# Designing a minibinder against a hydrogenase maturation protease

The target is a hydrogenase maturation protease from the TACK group of archaea, possibly just one domain of it.

Target sequence: MKYLIACLGSPLMGDDSIGLAVAHELAKRGYEVVACGSDLSPVLTRMEDIDLLIVVDAIDLGAKPGSVFVLKLEEVNEVPARTSHTIGVISMLKIMMKVFQKPMDTYLVGVQPERVKHSTELTPKVRLAINEVVVKVEELIKEFQENKS

The starting binder has 76 residues and three helices.

Starting sequence: MRRRSERSERFERRIDAVDRKLREAMRGFGSRREAREFAQAVFRRFGREIRRRDLDPDEVLDLLFEIMEEERRRFQ

The predicted pose of the binder on its target:
Amino acid sequence: MKYLIACLGSPLMGDDSIGLAVAHELAKRGYEVVACGSDLSPVLTRMEDIDLLIVVDAIDLGAKPGSVFVLKLEEVNEVPARTSHTIGVISMLKIMMKVFQKPMDTYLVGVQPERVKHSTELTPKVRLAINEVVVKVEELIKEFQENKS
Amino acid sequence: MRRRSERSERFERRIDAVDRKLREAMRGFGSRREAREFAQAVFRRFGREIRRRDLDPDEVLDLLFEIMEEERRRFQ
């Protein structure tokens, strides 16, 4: 029973890079993580071998900046999203699961961005969310492993 | 658990339509590896475009159909 953490982000685009910052922290802690840039195509090479996929990204749901969301993909039936980015990520994940017909638990762990503009830095509220995201990811993995024991 | 809405049902039907279309396109390749490379190219472009453009929900999946068709021609 294997997991993968896939972190999305556009480097140099402010809060849109939160997934990359999380990927750095998770890699330091020894987790199986891949930094995917702007798309999930690297996940396609791993799908047959994993049972849990955790996707980390900036997700705009109209909440307060820095809010952290944990969405189980199969329970998302409509998207109250504010951007094509968020709608697109959820749509892409759903289509990938259907097309490749792989039964796999999939979660999207998102952070509400404050500013997505050309910048090398996360806004303070989004930067502070990094630790909460890491904790949520660790909890999902622990839950998954405990359900298999 | 919330009651399913007409919007939710429409979203799922559109996902199913894209799934069918993508699988149909993938069947046109001679090997599983070629079909996978095609799908990867489609998802890579889609992932890049949804972060660059500001589209409404209905236009997001139309973009995916457009990308699929363009990539199919490229792989011919």
């Amino acid at each position: 029973m294997k997991y993968l953490i896939a972190c999305l982000g556009s480097p140099l685009m402010g809060d849109d890079s939160i997934g990359l910052a999380v990927a750095h922290e998770l890699a330091k802690r020894g987790y199986e993580v891949v930094a995917c840039g702007s798309d999930l195509s690297p996940v396609l090479t791993r799908m047959e071998d994993i049972d849990l996929l955790i996707v980390v990204d900036a997700i705009d749901l109209g909440a307060k900046p820095g809010s952290v969301f944990v969405l189980k993909l199969e329970e998302v039936n409509e998207v109250p999203a504010r951007t094509s980015h968020t709608i697109g990520v959820i749509s892409m994940l759903k289509i990938m699961m259907k097309v490749f017909q792989k039964p796999m638990d999939t979660y999207l762990v998102g952070v509400q961005p404050e500013r997505v503009k050309h910048s090398t830095e996360l806004t303070p509220k989004v930067r502070l969310a990094i630790n909460e995201v890491v904790v949520k990811v660790e909890e999902l993995i622990k839950e998954f492993q405990e359900n298999k024991s | 658990m919330r009651r399913r809405s007409e919007r939710s049902e429409r979203f799922e039907r559109r996902i199913d339509a894209v799934d069918r279309k993508l699988r149909e396109a993938m069947r046109g390749f001679g090997s599983r590896r070629e079909a996978r490379e095609f799908a990867q190219a489609v998802f890579r472009r889609f992932g890049r475009e949804i972060r660059r453009r500001d589209l409404d929900p209905d236009e997001v999946l139309d973009l995916l159909f457009e990308i699929m068709e363009e990539e199919r021609r490229r792989f011919q």

The site on the target includes a largely helical stretch from Ser84 to Phe100 and a neighbouring patch from Ser38 to Glu48. All structures and effects on binding here are computed, not measured. Each design changes the parent, meaning the best binder so far.

## Design 1: L22F/G47K/P57M

Problem: The binder's Leu22 rests on target Val99, Gly47 grazes target Ser38 and Met92, and Pro57 meets target Ile87. Is predicted binding enhanced by L22F/G47K/P57M?

Solution: No, it is greatly diminished. The binder cannot be placed reliably, so its new contacts are unknown. Lysine may crowd the space beside Gly47, but any of the changes could be responsible.

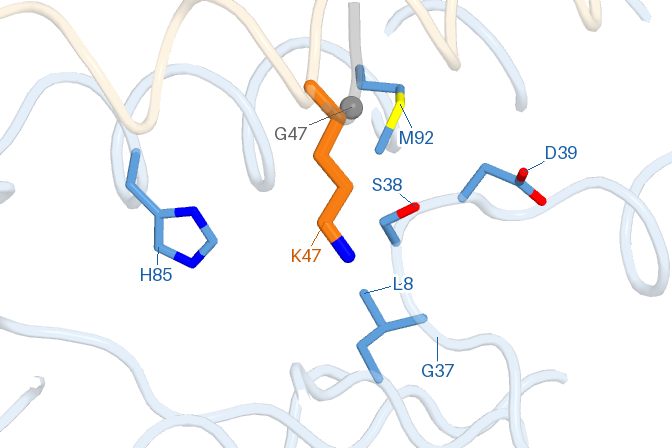
G47K near target Ser38, Asp39 and Met92, with the old side chain gray, the new one orange and target residues blue. In every panel, a dashed line is a polar contact in that particular model; the text goes by what most predictions agree on, which may be fewer bonds.

## Design 2: R7V/V18W/I50Q

Problem: The binder's Arg7 skims target Glu78, Val18 touches target Ile95, and Ile50 sits against target His85, Gly88 and Val89. Can R7V/V18W/I50Q out-bind the parent in the prediction?

Solution: No, it falls far short. Val7 brushes target Ala81 and Trp18 still meets Ile95, but Gln50 hardly reaches target Ser84 and His85, losing both backbone hydrogen bonds to them. Replacing a well-seated hydrophobic residue with a polar one is a plausible cause.

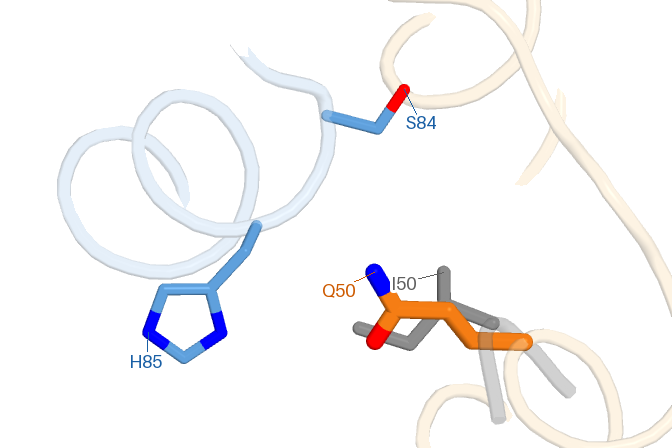
I50Q beside target Ser84 and His85, with the old binder overlaid on the new pose.

## Design 3: Q40T

Problem: The binder's Gln40 lies against target Ser41 and Leu44. Would Q40T change the predicted binding?

Solution: Yes, it is predicted to bind more strongly and becomes the parent. Thr40 keeps the Leu44 contact, while binder Arg44 gains a hydrogen bond to Ser41 and binder Arg36 reaches target Phe100. Other contacts disappear, so the reason for the gain is unclear.

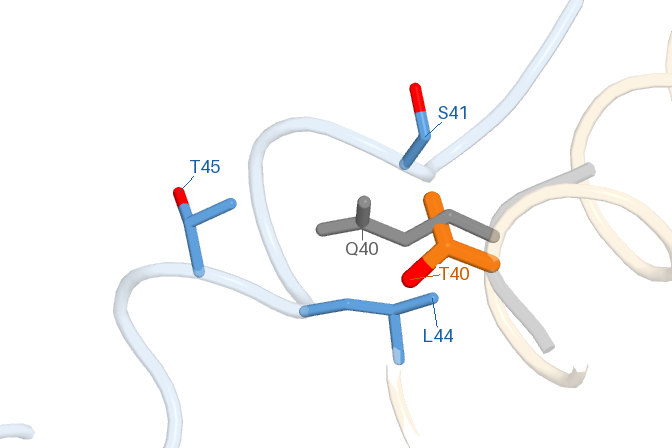
Q40T beside target Ser41, Leu44 and Thr45.

## Design 4: D19T

Problem: The binder's Asp19 leans on target Lys98. Would you keep the D19T variant or drop it?

Solution: Keep it; predicted binding improves, making it the parent. Thr19 touches both Lys98 and target Val99, and binder Met26 regains target Phe100. An uncharged side chain with a methyl group probably suits valine and the hydrocarbon stem of lysine better than a carboxylate does.

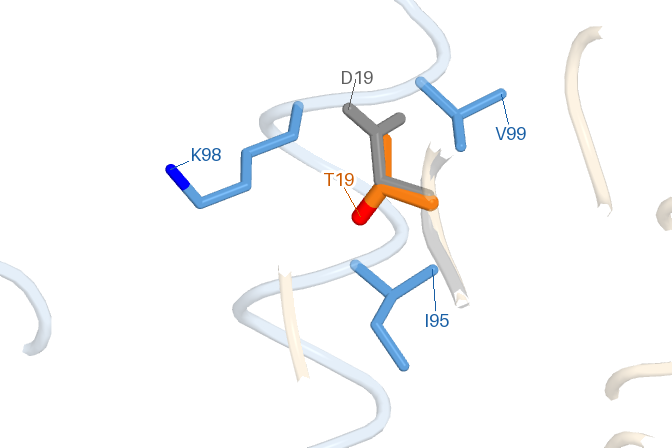
D19T beside target Ile95, Lys98 and Val99.

## Design 5: A39L/T40A/D56N

Problem: The binder's Ala39 grazes target Phe100, Thr40 touches target Leu44, and Asp56 has no lasting contact. Is predicted binding enhanced by A39L/T40A/D56N?

Solution: Yes, it is enhanced, and this becomes the parent. Leu39 takes over the Leu44 contact as Ala40 recedes, Asn56 brushes target Ile87, and binder Glu12 forms a salt bridge with target Lys94. Pairing two leucines could bury more nonpolar surface, although no single change can be credited.

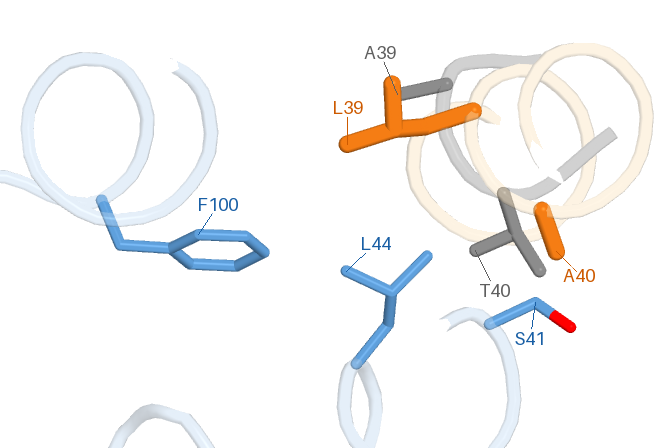
A39L and T40A near target Ser41, Leu44 and Phe100.

## Design 6: R44D

Problem: The binder's Arg44 now only skims target Asp39 and Ser41. Can R44D out-bind the parent in the prediction?

Solution: No, it falls short. Asp44 puts a negative charge close to Asp39, and repulsion is the likely cost.

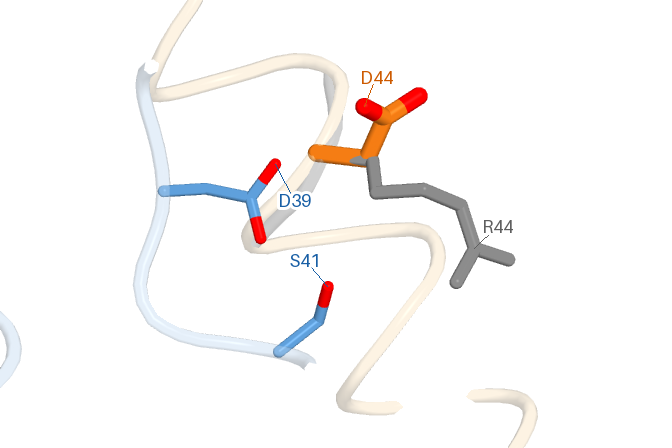
R44D beside target Asp39 and Ser41.

## Design 7: R2S

Problem: The binder's Arg2 forms a salt bridge with target Glu78. Would R2S leave the binder binding any differently?

Solution: No, the prediction is essentially the same, and the parent stays. Ser2 has no persistent contact. A salt bridge at a loose chain end may be worth little because water competes for both charges.

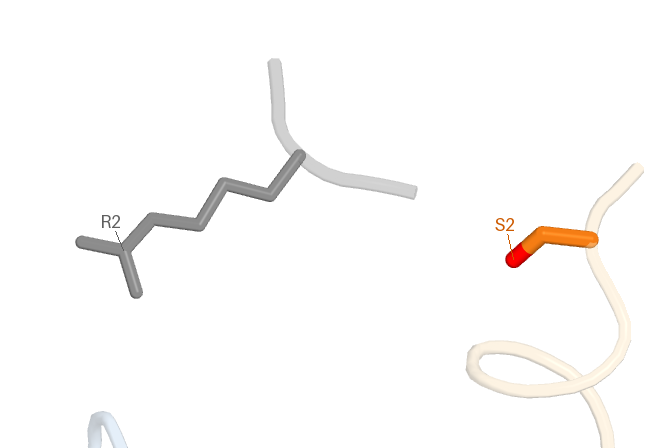
R2S with the old binder overlaid on the new pose and no target residue near enough to draw.

## Design 8: R32A/L55S/N56V

Problem: The binder's Arg32 pairs with target Glu48, the Leu55 backbone hydrogen-bonds to target Ser84, and Asn56 brushes target Ile87. Would you keep R32A/L55S/N56V or drop it?

Solution: Drop it; predicted binding suffers. Ala32 loses the salt bridge and Ser55 the hydrogen bond, while Val56 remains marginal. Either loss might explain the decline.

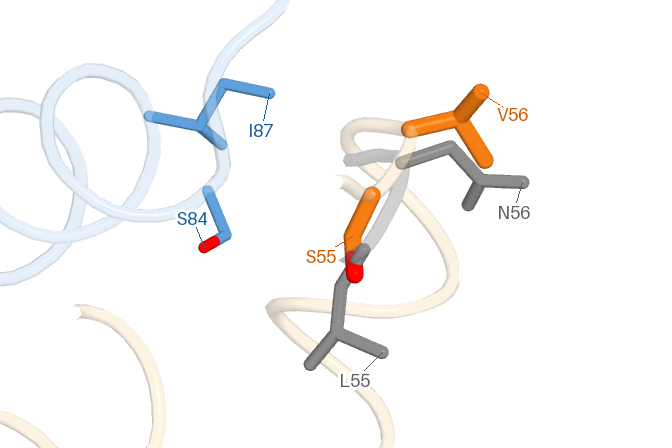
L55S and N56V near target Ser84 and Ile87.

## Design 9: E12D/M26L/G47P

Problem: The binder's Glu12 bridges to target Lys94, Met26 touches target Val99, and the Gly47 backbone hydrogen-bonds to target Ser38. Is predicted binding enhanced by E12D/M26L/G47P?

Solution: No, it is sharply diminished. The shorter Asp12 loses Lys94, and Leu26 scarcely reaches Val99. Pro47 presses on Ser38 and target Met92 without the hydrogen bond. Proline lacks a backbone NH and may distort the second helix, though the blame could be shared.

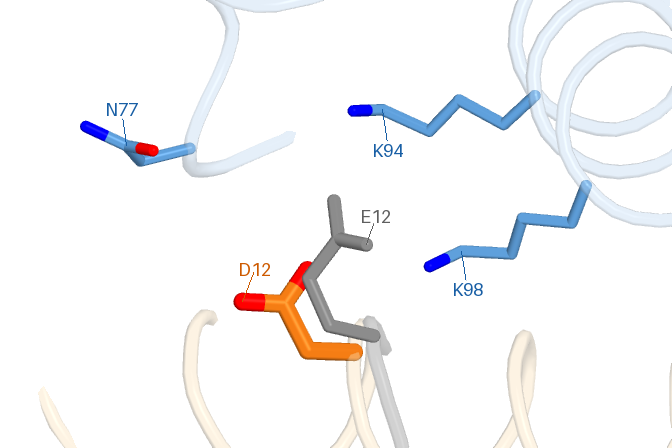
E12D near target Asn77, Lys94 and Lys98.

## Design 10: G47H

Problem: The binder's Gly47 lies close enough to target Ser38 for a backbone hydrogen bond. Can G47H out-bind the parent in the prediction?

Solution: No, it falls short. His47 hydrogen-bonds to the Ser38 backbone and touches target Asp39 and Met92, but binder Phe43 loses target Ser41 and binder Arg51 loses Ser38. Together with the lysine and proline designs, this suggests there is little room for a side chain.

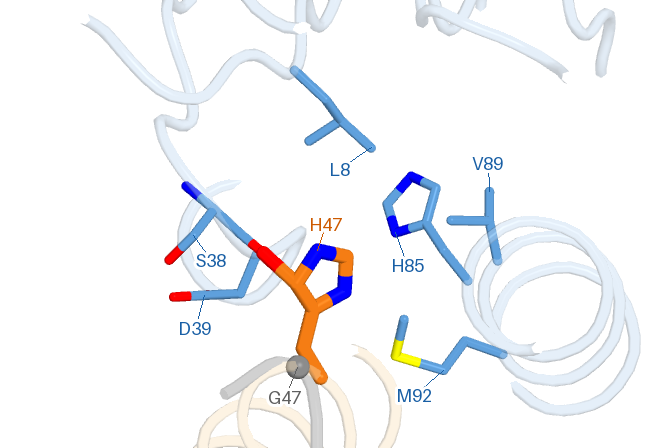
G47H among target Ser38, Asp39, His85 and Met92.

## Design 11: F11D/I15F/R44I

Problem: The binder's Phe11 rests on target Lys94, Ile15 nestles among target Ser91, Lys94, Ile95 and Lys98, and Arg44 skims target Asp39 and Ser41. Would F11D/I15F/R44I alter predicted binding?

Solution: Yes, it is expected to bind more weakly. Phe15 keeps the same neighbours and Ile44 stays peripheral, but Asp11 loses contact. Losing the aromatic ring against the stem of Lys94 is one possible cause.

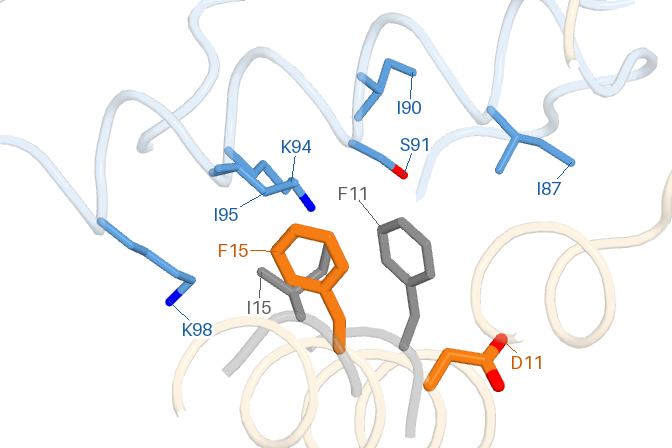
F11D and I15F near target Ser91, Lys94, Ile95 and Lys98.

## Design 12: T19K/A40V/L55E

Problem: The binder's Thr19 touches target Lys98, Ala40 grazes target Ser41 and Leu44, and the Leu55 backbone bonds to target Ser84. Would you keep T19K/A40V/L55E or drop it?

Solution: Drop it; predicted binding suffers badly. Lys19 meets Lys98 and target Val99, Val40 sits more snugly on Ser41 and Leu44, and Glu55 loses the hydrogen bond. Repulsion between the lysines or a loosened loop may outweigh the added packing.

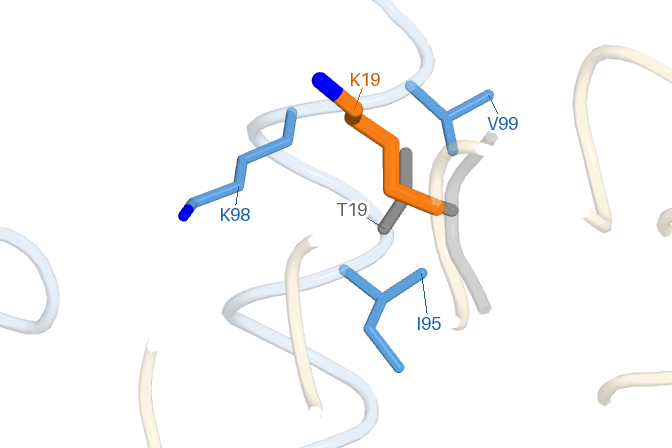
T19K beside target Ile95, Lys98 and Val99.

## Design 13: A40Q

Problem: The binder's Ala40 is in light contact with target Ser41 and Leu44. Is predicted binding enhanced by A40Q?

Solution: No, it is essentially unaltered, so alanine stays. Gln40 touches both residues and hydrogen-bonds to the Ser41 backbone. Replacing glutamine helped earlier, but its effect may depend on its neighbours, which now include binder Leu39.

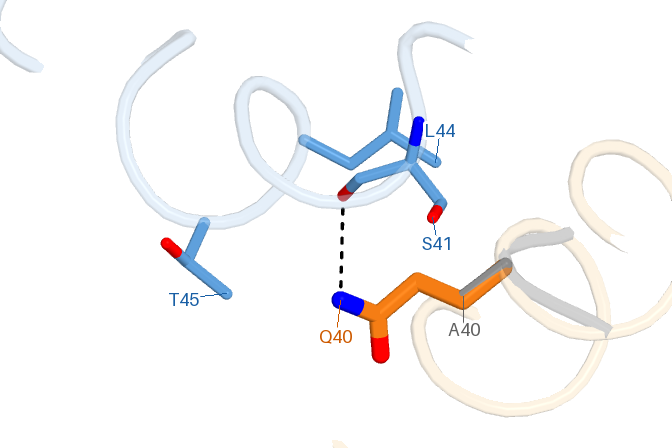
A40Q beside target Ser41, Leu44 and Thr45.

## Design 14: R51Y

Problem: The binder's Arg51 hydrogen-bonds to target Ser10 and touches target Ser38. Can R51Y out-bind the parent in the prediction?

Solution: No, it ties, and the parent stays. Tyr51 lies against target Ser10, Met13 and Asp16, hydrogen-bonding to the last. One set of contacts apparently compensates for the other.

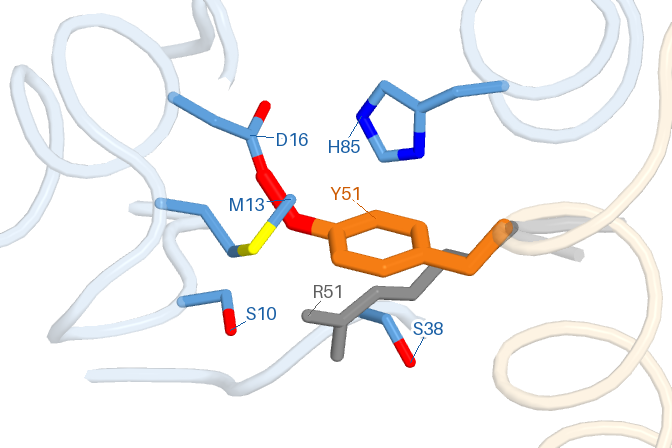
R51Y among target Ser10, Met13, Asp16, Ser38 and His85.

## Design 15: R23V

Problem: The binder's Arg23 rests on target Val99 and hydrogen-bonds to target Gln101. Would R23V leave the binder binding any differently?

Solution: No, predicted binding is about the same, and arginine stays. Val23 only brushes Val99, suggesting that these edge contacts contribute little.

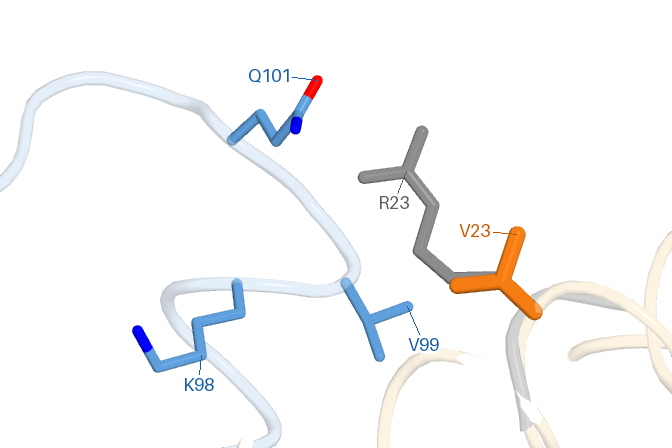
R23V near target Lys98, Val99 and Gln101.

## Design 16: R2Y

Problem: The binder's Arg2 pairs with target Glu78. Would you keep R2Y or drop it?

Solution: Either way; predicted binding doesn't shift, and the parent stays. Like serine, tyrosine finds no stable partner, so the salt bridge again looks dispensable.

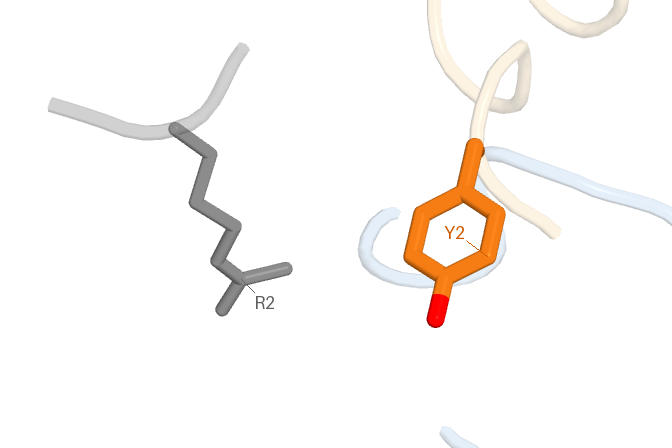
R2Y with the old binder overlaid on the new pose and no target residue within drawing range.

## The final design

Design 5 is the best overall, carrying D19T/A39L/Q40A/D56N relative to the start. It is predicted to bind far better than the starting binder, with a confidently modelled interface.

Final sequence: MRRRSERSERFERRIDAVTRKLREAMRGFGSRREAREFLAAVFRRFGREIRRRDLNPDEVLDLLFEIMEEERRRFQ

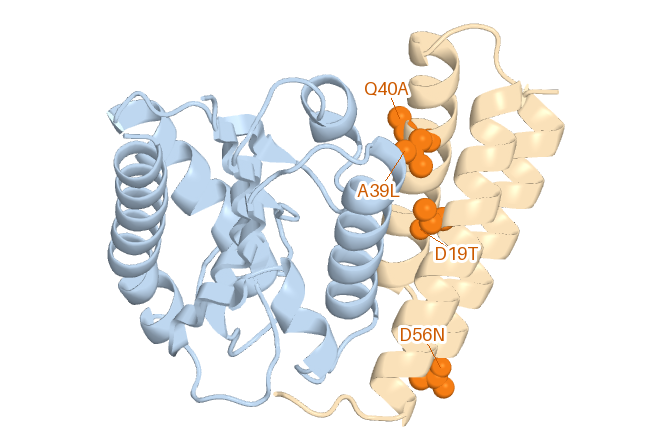
The final complex, with the target pale blue, the binder pale orange and side chains that differ from the start as orange spheres.

## What this target wants

The predictions favor a hydrophobic face against the target's Ser84 to Phe100 stretch and Leu44, supplied by binder Phe11, Ile15, Leu39, Phe43, Phe46 and Ile50. None of these is tested alone, so their roles are inferred from contacts and combined changes. The best-supported choices on the binder are glycine at 47 and a small uncharged residue such as threonine at 19.

The favored designs also keep the binder's Leu55 backbone bonded to target Ser84, with binder Glu12 and Arg32 paired to target Lys94 and Glu48. Binder positions 2, 23 and 51 tolerate the replacements tried, and position 40 accepts alanine or glutamine beside Leu39.

The predictions argue against bulk or proline at binder position 47 and an acid at 44, which faces target Asp39. More tentatively, they disfavor lysine at 19 and polar replacements at 11, 50 and 55.